The binder covered one face of an IPT/TIG domain-containing protein from Acidobacteriota, a surface of short strands and their connecting loops. It was an 89-residue minibinder that lay against this face with two helices and the loop between them.

Target sequence: MRIITVLLAVLMGSGCGAGNGKRPLGAMFSSAVVVPAITALSPTSVPVNSVPFMMTVNGTNFGTDAIVFWNGIPQKTTVITPQQLVVAITDADLTDSGLVHIFVRTGGQNSNTADFVVTAQ

Starting binder: QSEREREIREIELKLRNMKEVRELIKEAIAESEEAIREKQANPGKPPENPDYAEYSLEELQRLLKIRKEMLELAEEMIERARERLAAAQ

Backbone model:
């Protein structure tokens, strides 16, 4: 058994672009893995105990299975385009003020984390 | 009374935004319905809209179902916001 079975992960993490004129390994795998990204939330904040609302999430690579997580809790979500989601935010999500971590999961991949704020009264 | 006035303005803003989102969802529903019709008519041909080109018929049907559920939820949220606005005025 080879102890160096993680060579693929090391090669993906080794400074791609060190060799001019060579294809980086990351580029060789980019078409096989689609990672979602969040670029903007609308709105970015609401007061505590606000009425329920629909949040728009703009980004990239959103599949039809995309789900938005609100502090790790999945929210009812639909894809409008591969670059835009609509997310239902309910009464229960808005009862406490504070910082909310937002991410999208689609195709088994998690996006970057975006911040949303529920402001104190 | 400034707290009530602030609450009213926030509800009115959210109502406006939710109505815009409702229309966005309605347009998306129409797009998925068209893509489904195209796939059913020509199973081997991708839909004309590039946003749907890589989706199977099953994926499009699932998407349409989710979008319709979201539309119903948006309508419920709009109605609840209207009721809360009326109570605050």

Every structure and binding outcome below came from computation, and none from measurement. Each round made one replacement in the template, meaning the best design up to that point, and was compared with it.

## Round 1: Met70Phe

The binder was altered by Met70Phe in helix 2, where methionine had nestled among the target's Met54, Lys76, Thr77, Thr78, Val86 and Val87. Its predicted grip stayed about as it was. Phenylalanine kept those neighbours and reached the target's Ala88, while other contacts came and went. The patch apparently accepted either large hydrophobic side chain, and the template was retained.

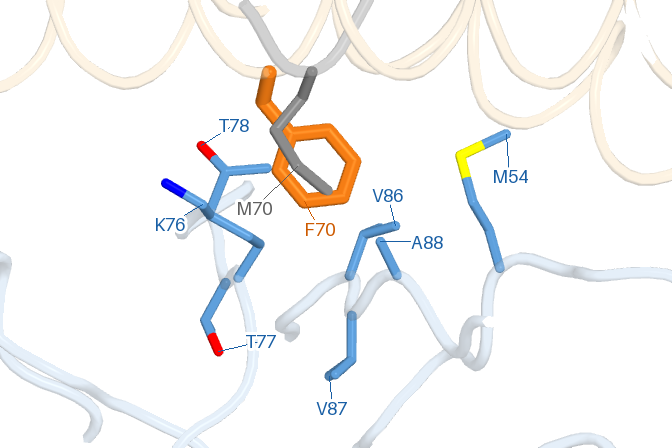
Met70Phe, with the old side chain in gray, the new one in orange, and target residues including Met54, Thr78 and Val86 in blue. Throughout, dashed lines are the polar contacts of just the one model drawn; the description keeps to bonds found in a majority of the models.

## Round 2: Arg84Val

Next came Arg84Val, near the end of helix 2. Arginine had hydrogen-bonded to the backbone of the target's Asn49 and leaned on its Val51. The predicted call was no real change in binding. Valine kept only the Val51 contact, suggesting that the hydrogen bond contributed little. Arginine stayed.

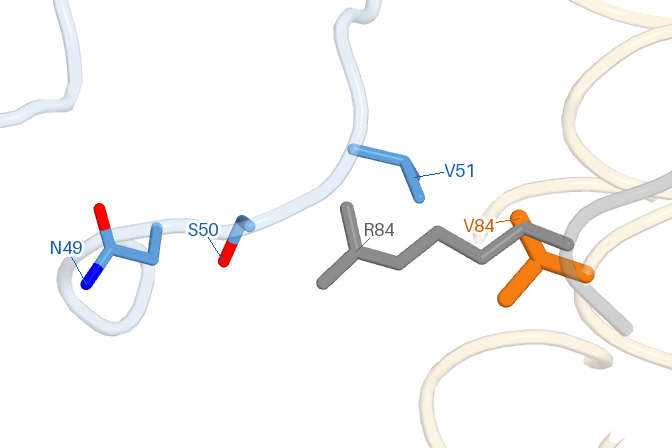
Arg84Val with the target's Asn49, Ser50 and Val51.

## Round 3: Ile66Ala

Ile66Ala shortened a helix 2 side chain that had rested on the target's Thr78. Carrying it, the binder was essentially unchanged in predicted binding, and the template stood. Alanine hardly reached Thr78, so that packing was probably dispensable.

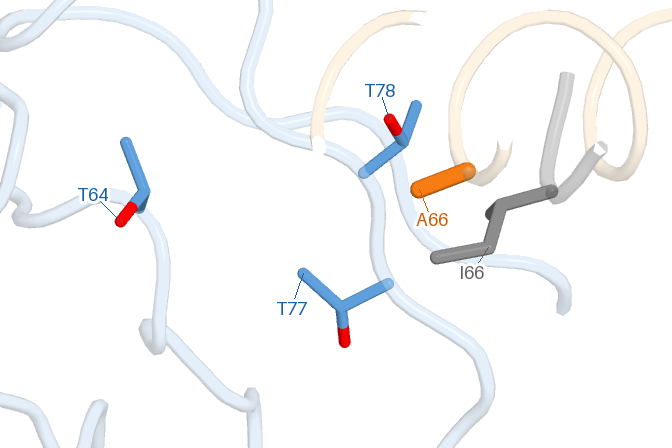
Ile66Ala with the target's Thr64, Thr77 and Thr78.

## Round 4: Arg67Lys

The binder was altered by Arg67Lys in helix 2, where arginine had hydrogen-bonded to the backbone of the target's Val79 and Ile80. Its modelled grip remained much the same, so the replacement was not adopted. Lysine kept the positive charge but only grazed the target's Thr78, Val79 and Ile80. New contacts, from binder Asp51 to target Thr81 and binder Leu63 to target Val79, may have offset the lost bonds.

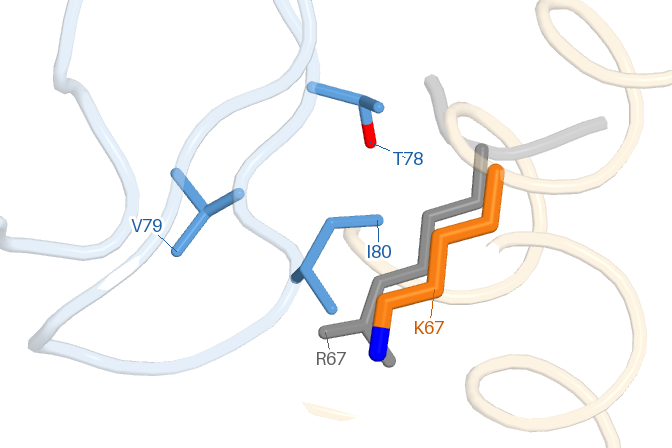
Arg67Lys with the target's Thr78, Val79 and Ile80.

## Round 5: Lys14Glu

This round looked at Lys14Glu in helix 1. Lysine had lain against the target's Val46, Val51 and Phe53 and hydrogen-bonded to its Ser50. The prediction was little effect on binding, and the template stayed. Glutamate still touched Val51 and Phe53, suggesting that neither the positive charge nor the Ser50 bond was essential.

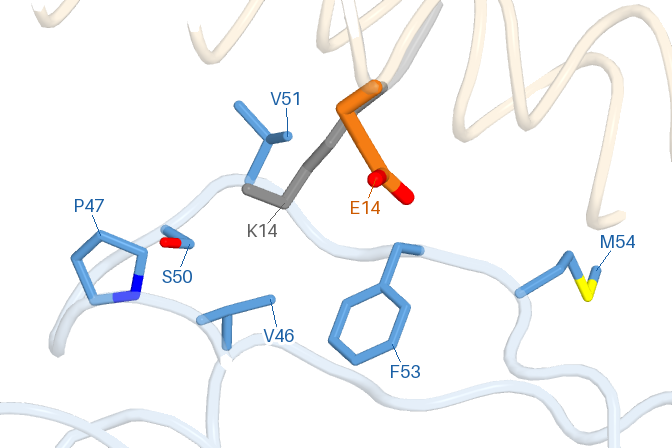
Lys14Glu with target residues including Val46, Ser50, Val51 and Phe53.

## Round 6: Arg67Met

Arg67Met replaced the arginine that bonded to the backbone of the target's Val79 and Ile80. Carrying it, the binder was severely impaired in predicted binding, and the variant was dropped. The binder settled in a different position, with methionine just brushing the target's Thr78 and Val79. Lysine had lost the same bonds harmlessly, so the likelier cause was the loss of a charged, polar tip.

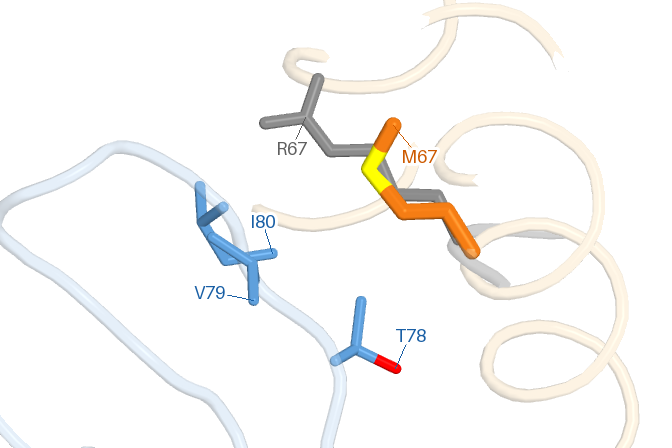
Arg67Met with the target's Thr78, Val79 and Ile80, the old binder overlaid on the new pose.

## Round 7: Lys14Ile

The binder was altered by Lys14Ile, removing the lysine that met the target's Val46, Ser50, Val51 and Phe53. Its predicted grip was tightened, and this design became the template. Isoleucine sat against the target's Val51. Elsewhere, binder Asn17 gained a hydrogen bond to the backbone of target Met54, binder Ala74 met that same methionine, and binder Arg80 reached target Pro52. A compact hydrophobic side chain probably suited this greasy patch better than either charged one, perhaps letting the helices settle more snugly.

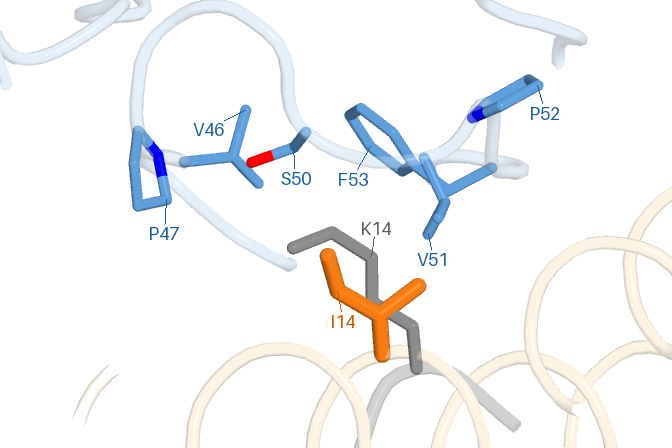
Lys14Ile with target residues including Val46, Ser50, Val51 and Phe53.

## Round 8: Ala28Leu

Ala28Leu enlarged a helix 1 residue that had sat against the target's Ile80. The predicted call was reduced binding, so alanine was kept. The binder moved, and leucine met the target's Arg2 instead. Helix 1 also picked up the target's Leu11, but the bond from binder Asn17 vanished, as did the contact of binder Val21 with target Val86. Leucine was probably too bulky for the space beside Ile80.

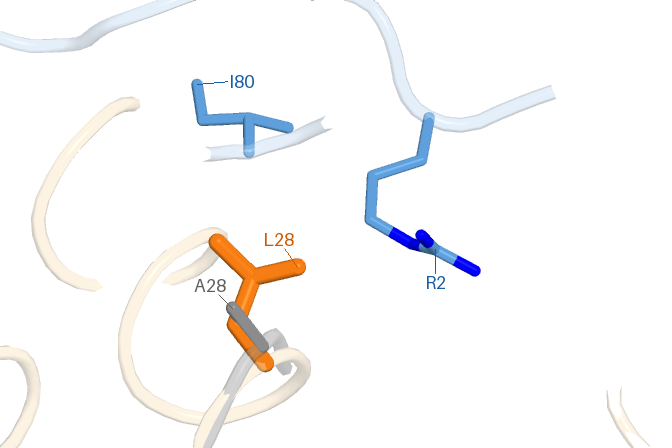
Ala28Leu with the target's Arg2 and Ile80, the old binder overlaid on the new pose.

## Round 9: Ile66Val

Ile66Val trimmed one carbon from the side chain touching the target's Thr78. With it, the binder was comparable to the template in predicted binding and did not replace it. Valine preserved the contact, and the result agreed with alanine's in suggesting that size mattered little here.

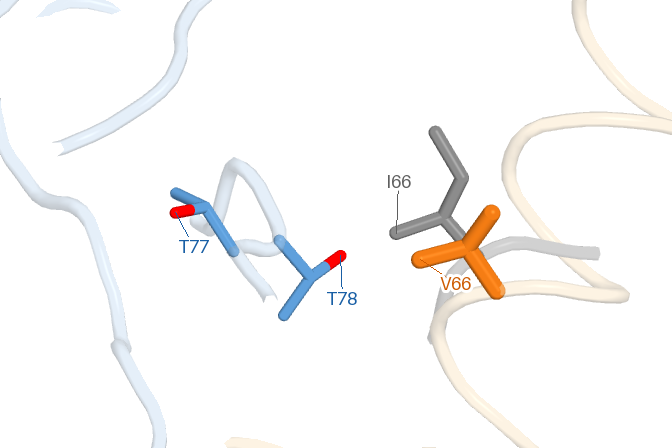
Ile66Val with the target's Thr77 and Thr78.

## Round 10: Arg62Ala

The binder was altered by Arg62Ala in helix 2, where arginine had only skimmed the target's Thr64. Its computed grip was much as before, and the template was kept. Alanine made no lasting contact with the target, but there had presumably been little to lose.

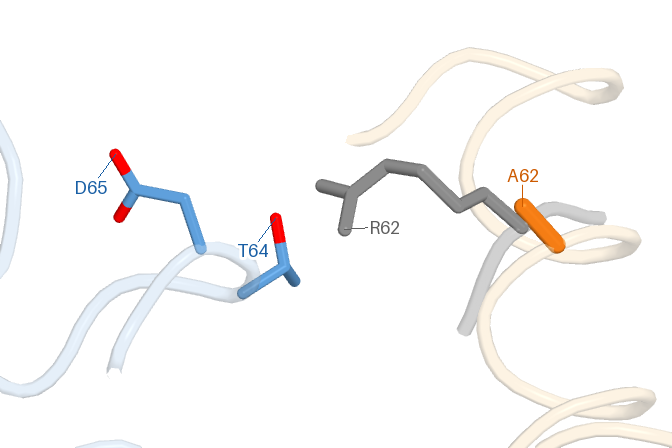
Arg62Ala with the target's Thr64 and Asp65.

## Round 11: Leu63Phe

The neighbouring replacement, Leu63Phe, changed a residue resting on the target's Thr64. The prediction was no appreciable effect on binding, and leucine stayed. Phenylalanine met the same threonine, while binder Leu24 gained contact with target Ile80. A small polar loop residue probably offered the ring little extra surface to bury.

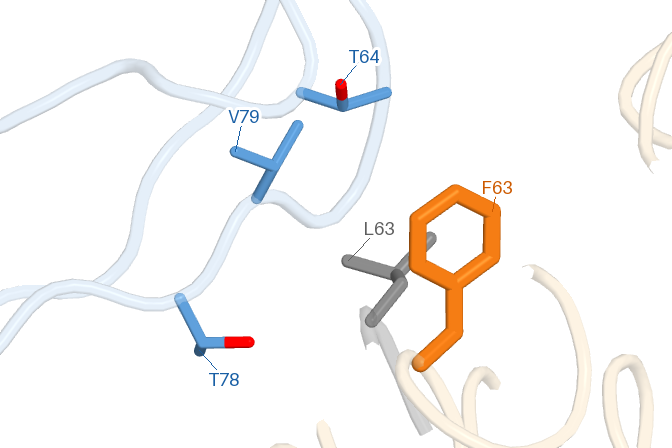
Leu63Phe with the target's Thr64, Thr78 and Val79.

## Round 12: Glu10Tyr

Glu10Tyr replaced a helix 1 glutamate that lay against the target's Pro47. Carrying it, the binder was about level with the template in predicted binding, so glutamate remained. Tyrosine touched the same proline. Aromatic rings often stack well on proline, but this spot may have been too peripheral to benefit.

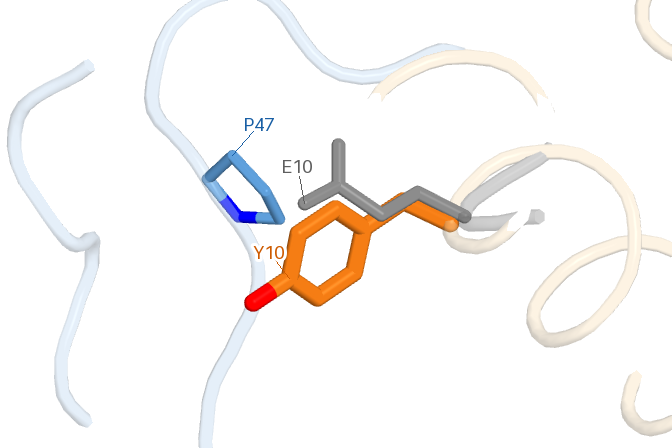
Glu10Tyr with the target's Pro47.

## Round 13: Ile66Lys

The binder was altered by Ile66Lys, putting a charge where isoleucine had met the target's Thr78. Its predicted grip hardly changed, and the template held. Lysine hydrogen-bonded to the backbone of the target's Thr64 instead. Together with alanine and valine, this pointed to a permissive position.

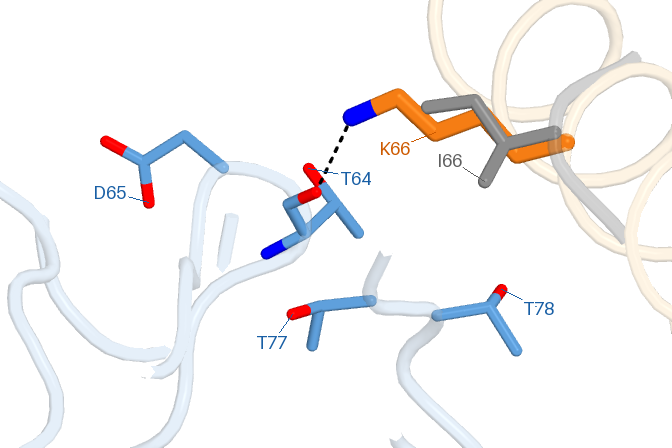
Ile66Lys with the target's Thr64, Asp65, Thr77 and Thr78.

## Round 14: Arg67Lys

Arg67Lys was examined again, now alongside Ile14, with arginine still bonding to the backbone of the target's Val79 and Ile80. The predicted call was enhanced binding, and the variant became the template.

Lysine again made only glancing contact. Binder Leu24 now met target Ile80, binder Asp51 met target Thr81, and binder Glu59 hydrogen-bonded to target Thr64. The slimmer side chain may have let its neighbours approach while keeping the charge that methionine lacked. The contacts did not clearly explain the difference from round 4, but the benefit appeared to depend on the background.

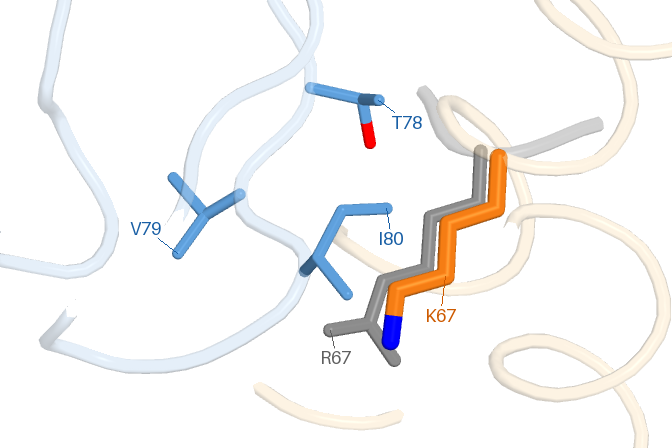
Arg67Lys with the target's Thr78, Val79 and Ile80.

## Round 15: Ile25His

Ile25His changed a helix 1 residue with only faint contact to the target's Met54 and Val86. Carrying it, the binder was effectively unchanged in predicted binding, and the template stayed. Histidine hydrogen-bonded to the target's Thr78 and pressed against its Ile80 and Val86. However, binder Val21 lost target Val86 and binder Ile66 lost target Thr78, so the gains and losses may have cancelled.

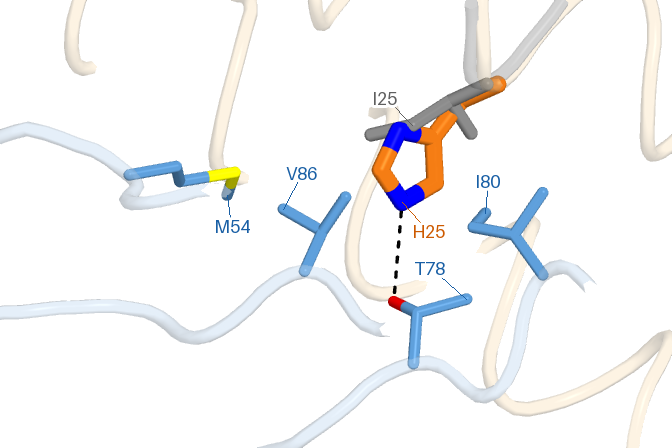
Ile25His with the target's Met54, Thr78, Ile80 and Val86.

## Round 16: Arg84Thr

The binder was altered by Arg84Thr, where arginine had bonded to the backbone of the target's Asn49 and touched its Val51. Its predicted grip was about the same, and arginine was retained. Like valine, threonine kept just the Val51 contact, again suggesting that the hydrogen bond was optional.

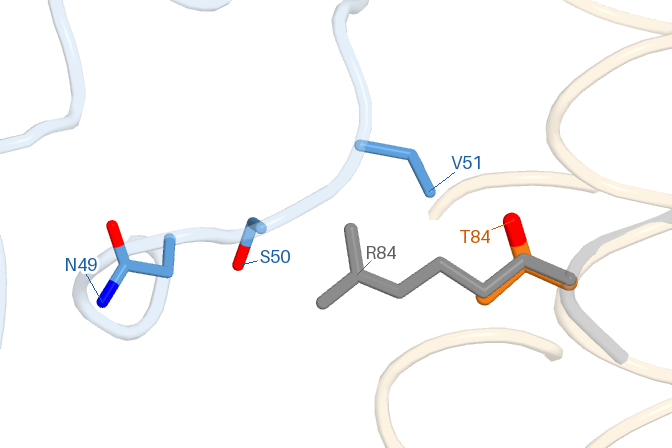
Arg84Thr with the target's Asn49, Ser50 and Val51.

## The resulting design

The best design overall came from round 14 and carried Lys14Ile/Arg67Lys. It was predicted to bind far better than the starting binder, with a confidently modelled interface.

Final binder: QSEREREIREIELILRNMKEVRELIKEAIAESEEAIREKQANPGKPPENPDYAEYSLEELQRLLKIKKEMLELAEEMIERARERLAAAQ

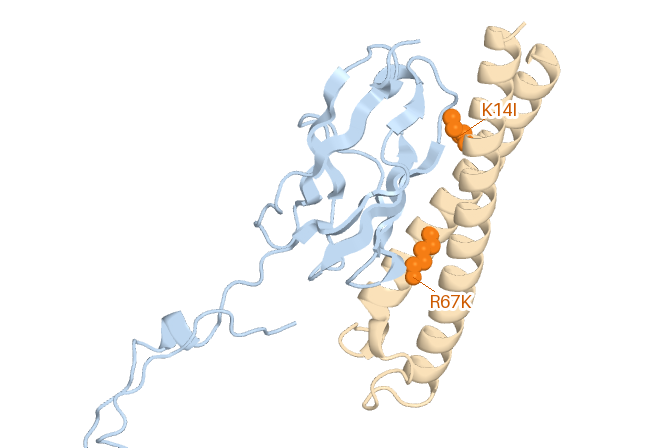
The whole final complex, with the target in pale blue, the binder in pale orange, and side chains that differ from the start as orange spheres.

## What this target wants

The predictions favored hydrophobic cover for the target's Val46, Val51, Phe53, Met54 and Val86. Binder Ile14, Met18, Val21, Met70, Leu73, Ala74 and Met77 supplied it. Around this core, binder Asn17 bonded to the backbone of target Met54, and binder Glu69 and Arg80 formed salt bridges with target Lys76 and Asp91, respectively. Of these binder positions, only 14 and 70 were varied, so the roles of the others rested on modelled contacts alone.

The predictions preferred isoleucine to a charged residue at binder position 14, and accepted methionine or phenylalanine at 70. They favored a small side chain at 28, facing the target's Ile80, and a positive one at 67, where lysine was best once Ile14 was present. Binder positions 10, 25, 62, 63, 66 and 84 tolerated the replacements tried without a clear gain. The changes to avoid were added bulk at 28 and an uncharged, hydrophobic side chain at 67, as leucine and methionine at those respective positions displaced the binder and weakened its predicted binding.